The target was a DUF3499 domain-containing protein from Streptomyces, with the sequence: MMPPMCAVCPDTPHADKPLSRFTLVYFRATRTYDDDWVGHPENAVWFCDDHAHLAEGLTDLTAPEALARIPAR

The starting binder was a nanobody, numbered sequentially along its chain: QVQLVESGGGLVQAGGSLKVSCAASGRTSSIKATAWFRQAPGKEREFVSGIFSFGLTDYADSVKGRFTISRDNTKNTVSLQMDSLKPEDTAVYYCAAQVGNIIKVDDQERYDYWGQGTQVTVSS

This is the structural model for those sequences.
């Protein structure tokens, strides 16, 4: 399971910034997942509160396509 | 669509334990996160605990160490074990599910499906 880490910055949950301060965004999948599949899907990407807005409107794209349109830091 | 039905509520003395359960039916494979919220009389509904479809869990600070969320995928059931109960835990407990593409576990406005609620009353 991938640890929660913002795709844009090195932020990750800790005592002063709990998991509730992070958003998980599902982009368009590049593979099919069975109903009983376990683990972190390739199309699910974490964002912190500061950057979650950058993913809005991009969920029809694959994760690599969407991340390429989002400026690094 | 998804339907959620809570069960297990009741009256318990302070210090006691209670387990509430949420049974999901319908398109349950679409659920990305399931959570418990609660609402006491005269208060806003608040996040209690949530579980992502891939197993990650989260808790409100007020219940950490006392409440445990778990999921049984073979029965499409999410449960909340509540230990060391206090009078301030008295509330209607709601089960909710997110099926959208943007998941924030404690954001009640992002939950698409809600159960009817189950009353938990903790007496002193």
């Amino acid at each position: 399971m991938m640890p929660p880490m913002c795709a844009v910055c090195p932020d990750t949950p800790h005592a002063d910034k709990p998991l509730s301060r992070f958003t998980l965004v599902y982009f368009r999948a590049t593979r099919t997942y069975d109903d009983d599949w376990v683990g972190h899907p390739e199309n699910a990407v974490w964002f912190c509160d500061d950057h979650a807005h950058l993913a809005e409107g991009l969920t029809d794209l694959t994760a690599p396509e969407a991340l390429a349109r989002i400026p690094a830091r | 669509q998804v339907q959620l039905v809570e069960s297990g509520g009741g009256l318990v003395q302070a210090g006691g334990s209670l387990k509430v359960s949420c049974a999901a039916s319908g398109r349950t494979s679409s659920i990305k996160a399931t959570a418990w919220f609660r609402q006491a009389p005269g208060k806003e509904r608040e996040f209690v605990s949530g579980i992502f479809s891939f197993g990650l869990t989260d808790y409100a600070d007020s219940v950490k160490g006392r409440f445990t969320i778990s999921r049984d995928n073979t029965k499409n059931t999410v449960s909340l074990q509540m230990d060391s109960l206090k009078p301030e835990d008295t509330a209607v407990y709601y089960c909710a599910a997110q099926v959208g593409n943007i998941i924030k576990v404690d954001d009640q406005e992002r939950y698409d499906y809600w159960g009817q609620g189950t009353q938990v009353t903790v007496s002193s």

All structures and effects reported here came from a computational model and remain plausible but untested predictions.

The first variant combined p.Asn101His and p.Asp106Trp in CDR3. Asn101 had formed a backbone-to-backbone hydrogen bond with target Tyr26 and packed against target Tyr26 and Thr59, while Asp106 lay against target Ser20. The variant ranked level with the starting design, which remained the baseline. His101 kept the backbone pairing, which needs no particular side chain, and Trp106 met target Arg21. Contacts around target Ser20 were rearranged without evident benefit.

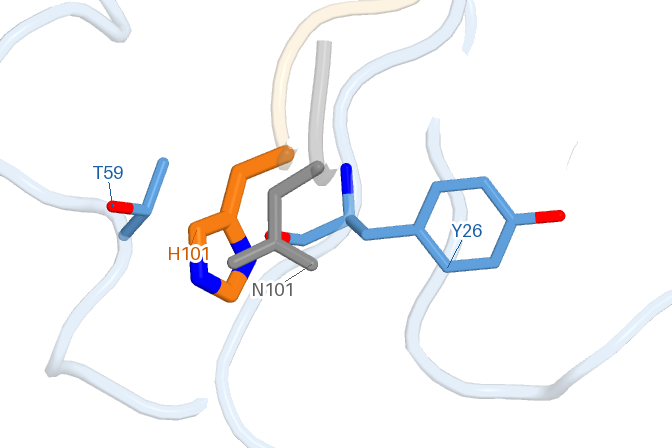
The p.Asn101His replacement is shown with target Tyr26 and Thr59, with the old side chain gray, the new one orange and target residues blue. Here and below, any dashes link polar atoms that lie close in one sampled model; the text counts only contacts that most of the models share.

Next came p.Asp58Asn in CDR2 and p.Asn101Thr. Asp58 had touched target Leu19 and hydrogen-bonded to the backbone of target Ser20. Predicted affinity was essentially unchanged, and neither replacement was kept. Asn58 lost the hydrogen bond, suggesting that it contributed little, while Thr101 preserved the backbone pairing with target Tyr26.

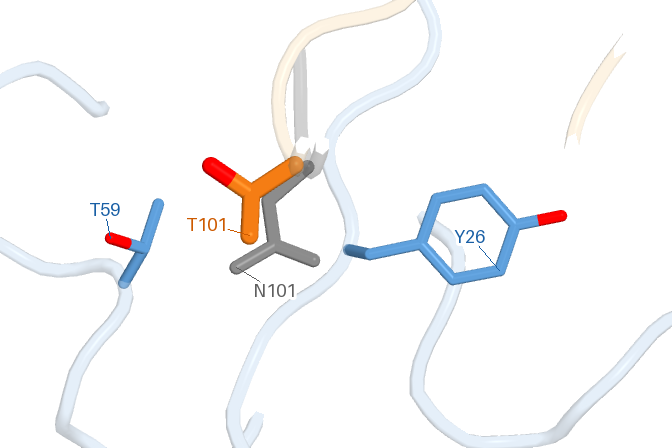
The p.Asn101Thr replacement is shown with target Tyr26 and Thr59.

The third variant paired p.Lys32Pro in CDR1, where lysine had rested on target Tyr26, with p.Asp58Tyr at the contact with target Leu19 and Ser20. It outperformed the baseline in silico, and both replacements were carried forward. Pro32 still met target Tyr26, while Tyr58 covered target Pro18, Leu19 and Ser20 and hydrogen-bonded to Ser20. An aromatic ring with a hydroxyl probably suited this partly nonpolar loop, although proline may also have helped by stiffening CDR1.

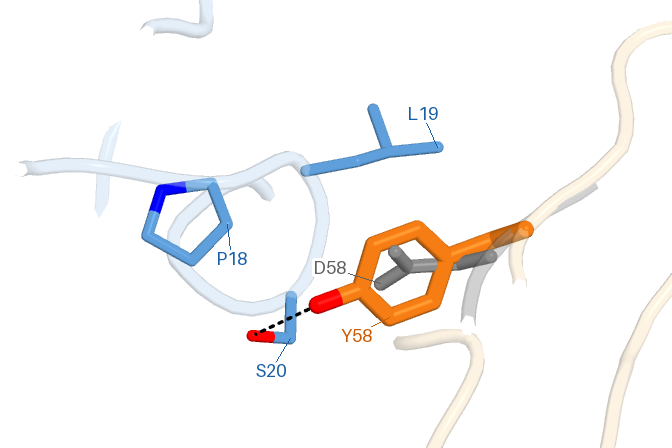
The p.Asp58Tyr replacement is shown with target Pro18, Leu19 and Ser20.

The replacements p.Phe54Met and p.Asn101Arg followed. Phe54, in CDR2, had contacted target Leu24, Gly39, His40, Pro41 and Trp46, and Asn101 still lay by target Tyr26 and Thr59. Predicted affinity increased, making this the new baseline. Met54 touched only target Gly39 and His40, but Arg101 retained the asparagine's contacts and added hydrogen bonds to the backbone of target Phe27 and Thr59. Binder Ser53 also gained a hydrogen bond to target Tyr26. Arginine's reach toward backbone carbonyls offered a likely explanation, though its effect was not isolated.

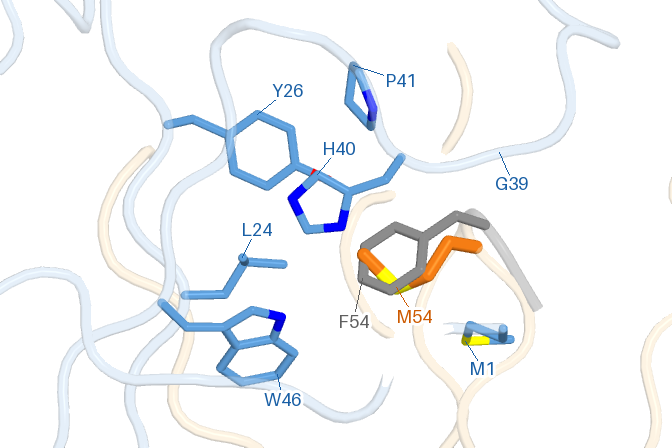
The p.Phe54Met replacement is shown with target residues including Leu24, Gly39, His40, Pro41 and Trp46.

The fifth variant carried p.Tyr58Ser and p.Ile103Glu. Tyr58 had covered target Pro18 to Ser20, while Ile103, in CDR3, paired with the backbone of target Leu24 and packed against target Leu24 and Tyr26. The variant scored far below the baseline. Ser58 only grazed target Ser20, and Glu103 kept the backbone bond but lost the packing on Leu24. Removing a ring and placing a charge beside a hydrophobic strand were both plausible costs.

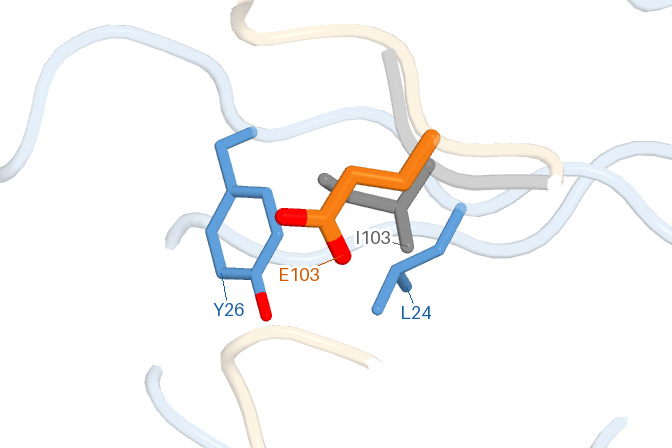
The p.Ile103Glu replacement is shown with target Leu24 and Tyr26.

The next pair was p.Ser29Asn and p.Phe52Leu. Ser29, in CDR1, had made a backbone hydrogen bond to target Asp35, and Phe52, in CDR2, had packed against target Leu19, Leu24 and Trp46. This variant was a poorer predicted binder. Asn29 hardly reached target Asp35, and Leu52 retained only target Trp46, suggesting that leucine was too small to span the hydrophobic patch.

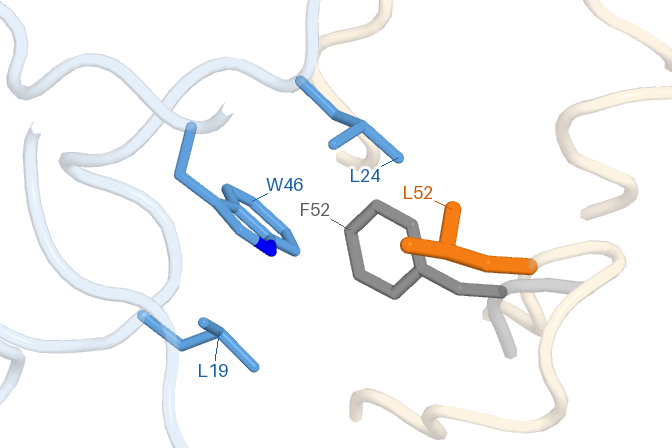
The p.Phe52Leu replacement is shown with target Leu19, Leu24 and Trp46.

The seventh variant introduced p.Arg101Gly and p.Lys104Gly into CDR3. Arg101 had engaged target Tyr26, Phe27 and Thr59, while Lys104 formed a salt bridge with target Asp49 and a hydrogen bond to the backbone of target Ser20. The variant ranked far lower. Its position on the target could not be modelled reliably, so no new contacts could be assigned. The glycines presumably removed polar anchors and made the loop more flexible.

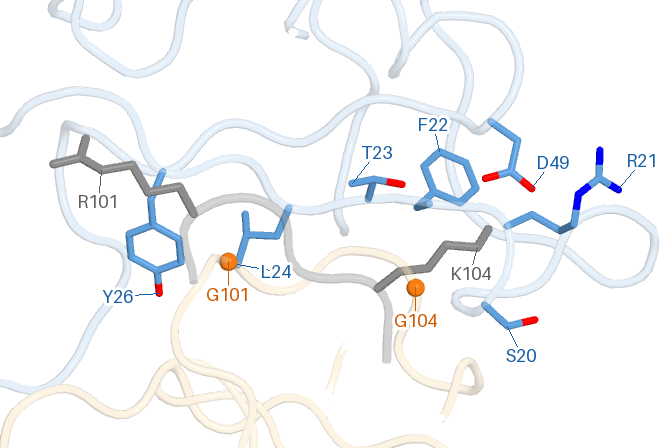
The p.Arg101Gly and p.Lys104Gly variant is laid onto the baseline pose, near target residues including Ser20, Tyr26 and Asp49.

In CDR2, p.Leu56Ile was combined with p.Tyr58Trp. Leu56 had touched target Met1, Pro4, Leu19 and Trp46, and Tyr58 had hydrogen-bonded to target Ser20 while covering Pro18 and Leu19. Predicted affinity decreased. Ile56 and binder Phe52 both lost target Leu19, and Trp58 kept target Pro18 and Leu19 but no longer engaged Ser20. Aromatic bulk alone may not have substituted for the tyrosine hydroxyl.

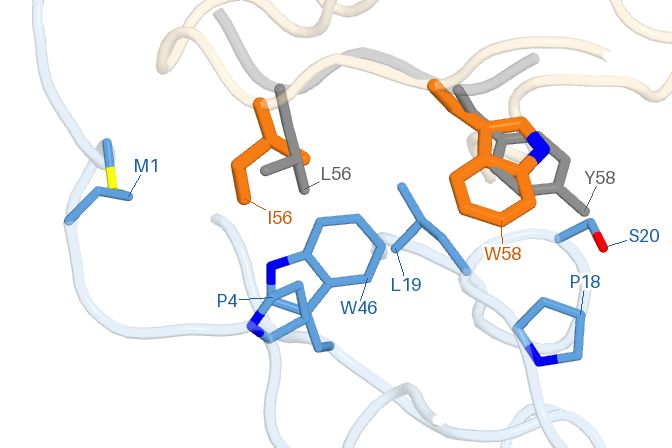
The p.Leu56Ile and p.Tyr58Trp replacements are shown with target Met1, Pro4, Pro18, Leu19, Ser20 and Trp46.

The ninth variant contained p.Ile102Val and p.Asp106Gly in CDR3. Ile102 had packed against target Val25, whereas Asp106 only brushed target Ser20. It underperformed the baseline in silico by a wide margin. Val102 still met target Val25 and Gly106 remained peripheral, but the binder shifted, separating its Pro32 from target Tyr26 and its Phe52 from target Leu19. The local contacts did not explain so large an effect, though glycine may have loosened the loop.

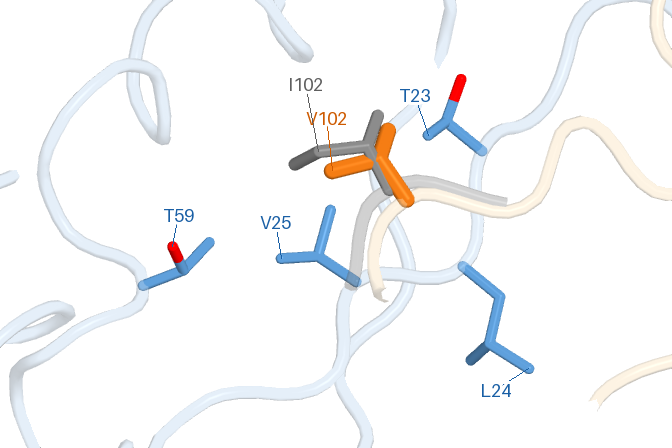
The p.Ile102Val replacement is shown with target Thr23, Leu24, Val25 and Thr59.

The replacements p.Ser29Glu and p.Ser53Trp altered residues that had hydrogen-bonded to target Asp35 and Tyr26, respectively. The variant scored below the baseline. Trp53, in CDR2, reached target Tyr33, Trp37 and Pro41 but gave up the hydrogen bond, and Glu29 made little contact with target Asp35. The added packing apparently did not offset the lost bonds, and the neighboring acids may have repelled each other.

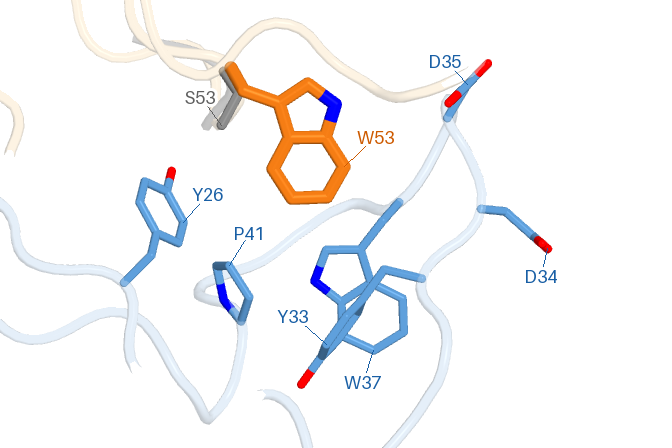
The p.Ser53Trp replacement is shown with target residues including Tyr26, Tyr33, Trp37 and Pro41.

The eleventh variant joined p.Leu56Tyr with p.Val105Ile. Leu56 had lain against target Met1, Pro4, Leu19 and Trp46, and Val105, in CDR3, had scarcely touched target Ser20. The variant was a better predicted binder and became the baseline. Tyr56 gave up target Leu19 but kept the other contacts and hydrogen-bonded to the backbone of target Met2, while Ile105 packed against target Ser20. Either the polar anchor on the target's N terminus or the longer aliphatic side chain could have contributed. The bond from binder Ser29 to target Asp35 disappeared, suggesting that it was dispensable.

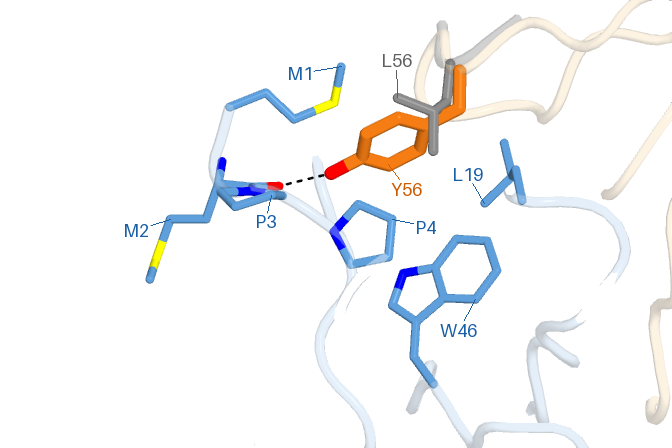
The p.Leu56Tyr replacement is shown with target Met1 to Pro4, Leu19 and Trp46.

Next, p.Ser29Val was paired with p.Gln108Glu. Ser29 now only skimmed target Asp35, and Gln108, in CDR3, had no stable target contact. The variant scored about the same and was not adopted. Val29 lightly touched target Tyr33 and Asp35, and Glu108 made no lasting contact, consistent with both positions lying outside the core interface.

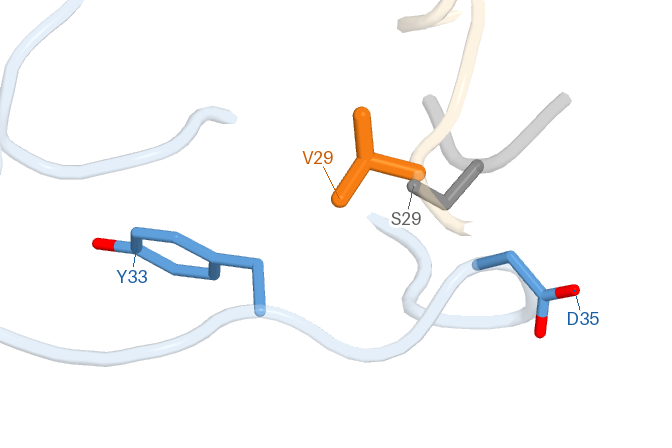
The p.Ser29Val replacement is shown with target Tyr33 and Asp35.

The thirteenth variant carried p.Tyr56His and p.Tyr58Lys. The tyrosines had engaged the target's N terminus and Trp46, and its Pro18 to Ser20 segment, respectively. Predicted affinity decreased sharply. His56 reproduced the tyrosine's contacts, including the bond to target Met2, whereas Lys58 lost target Pro18, Leu19 and the hydrogen bond to Ser20. Binder Ile105 also lost its packing on target Ser20. This pattern pointed to position 58, where a flexible, charged chain probably could not replace a flat ring.

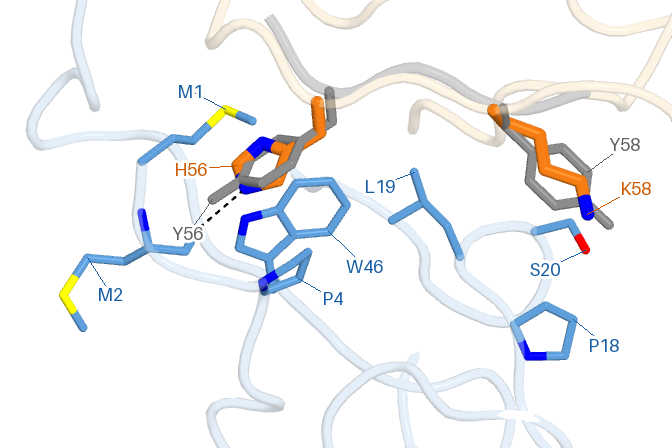
The p.Tyr56His and p.Tyr58Lys replacements are shown with target residues including Met2, Pro18, Leu19, Ser20 and Trp46.

The replacement p.Phe52Leu was then combined with p.Arg101Ser. Phe52 had bridged target Leu19, Leu24 and Trp46, and Arg101 had bonded to the backbone of target Tyr26, Phe27 and Thr59. The variant ranked lower. Leu52 again retained only target Trp46, and binder Tyr58 lost its contact with target Pro18 and its bond to Ser20. Ser101 kept the backbone pairing and touched target Thr59, but was evidently too short to make arginine's additional bonds. Both replacements may have contributed.

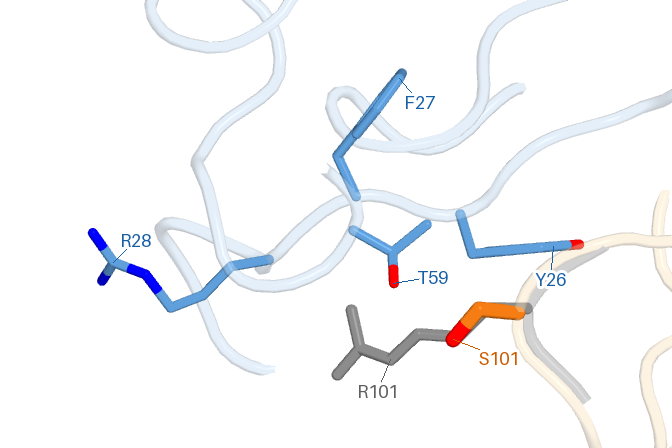
The p.Arg101Ser replacement is shown with target Tyr26, Phe27, Arg28 and Thr59.

The fifteenth variant introduced p.Ile102Lys and p.Ile105Phe. Ile102 had made only light contact with target Thr23, Leu24, Val25 and Thr59, and Ile105 had packed against target Ser20. It was a much poorer predicted binder. Lys102 packed on target Val25 and formed a salt bridge with target Glu56, and Phe105 moved onto target Leu19. However, binder Phe52 lost target Leu19, Ile103 lost its packing on target Leu24, and Lys104 lost its bond to target Ser20. The larger side chains probably disturbed these neighboring contacts.

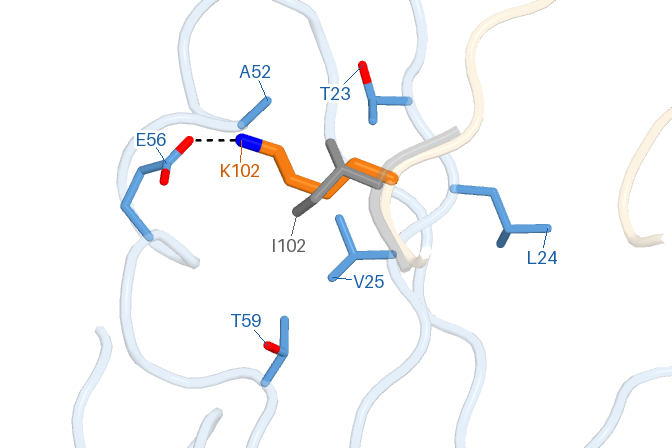
The p.Ile102Lys replacement is shown with target residues including Val25, Glu56 and Thr59.

The replacements p.Ser29Thr and p.Tyr56Thr followed. Ser29 had been marginal to target Asp35, while Tyr56 had packed against target Met1, Pro4 and Trp46 and bonded to Met2. The variant underperformed in silico. Thr56 only grazed target Pro4 and Leu19, probably being too short to fill the site. Thr29 remained peripheral, and new hydrogen bonds from binder Thr28, Ser30 and Asn76 to target Tyr33 or Asp35 apparently did not compensate.

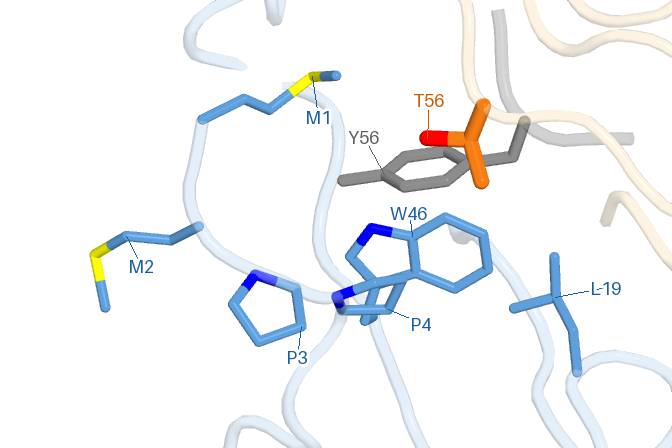
The p.Tyr56Thr replacement is shown with target Met1 to Pro4, Leu19 and Trp46.

The seventeenth variant combined p.Phe52Val with p.Gly100Tyr. Phe52 had spanned target Leu19, Leu24 and Trp46, and Gly100, in CDR3, had lain just within reach of target Tyr26. The variant scored below the baseline. Val52 kept only target Leu24, and Tyr100 found no stable partner. Binder Tyr58 again lost its contact with target Pro18 and its bond to Ser20, suggesting that the ring at position 52 also supported nearby packing.

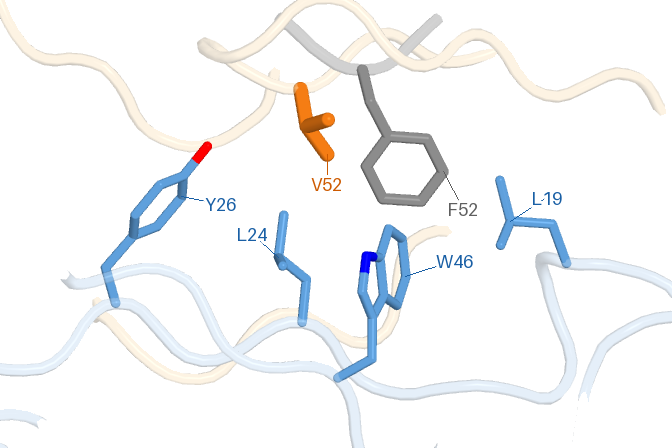
The p.Phe52Val replacement is shown with target Leu19, Leu24, Tyr26 and Trp46.

The best design was the eleventh variant, which carried p.Lys32Pro, p.Phe54Met, p.Leu56Tyr, p.Asp58Tyr, p.Asn101Arg and p.Val105Ile. It ranked far above the starting design and had a confidently predicted interface. Its sequence was: QVQLVESGGGLVQAGGSLKVSCAASGRTSSIPATAWFRQAPGKEREFVSGIFSMGYTYYADSVKGRFTISRDNTKNTVSLQMDSLKPEDTAVYYCAAQVGRIIKIDDQERYDYWGQGTQVTVSS

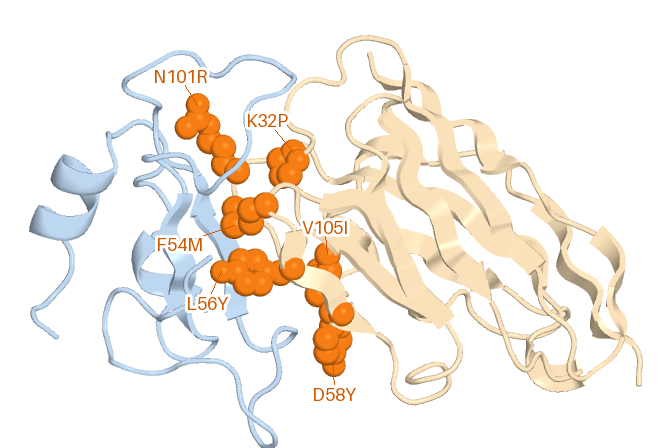
The final complex is shown with the target pale blue, the binder pale orange and the side chains that differ from the start as orange spheres.

Overall, the predictions favored aromatic CDR2 side chains: Phe52 across target Leu19, Leu24 and Trp46, Tyr56 against the target's N terminus, and Tyr58 over target Pro18 to Ser20. The tyrosines combined packing with hydrogen bonding. In CDR3, they favored backbone pairing with target Leu24 and Tyr26, supported by a long hydrogen-bond donor at 101 (arginine), a hydrophobic residue at 103 (isoleucine), a positive charge at 104 facing target Asp49, and a moderately sized aliphatic residue at 105. Binder Pro32 and Ser53 met target Tyr26, and Met54 met target Leu24 and His40.

Because replacements were made in pairs, individual contributions remained inferences. With that limit, the predictions disfavored smaller residues at binder position 52, threonine at 56, serine, lysine or tryptophan at 58, an acid at 103, glycine at 101, 104 or 106, and added bulk at 53, 102 or 105. New peripheral contacts did not make up for losses around the target's Leu19, Leu24 and Trp46 patch or along its adjoining strand.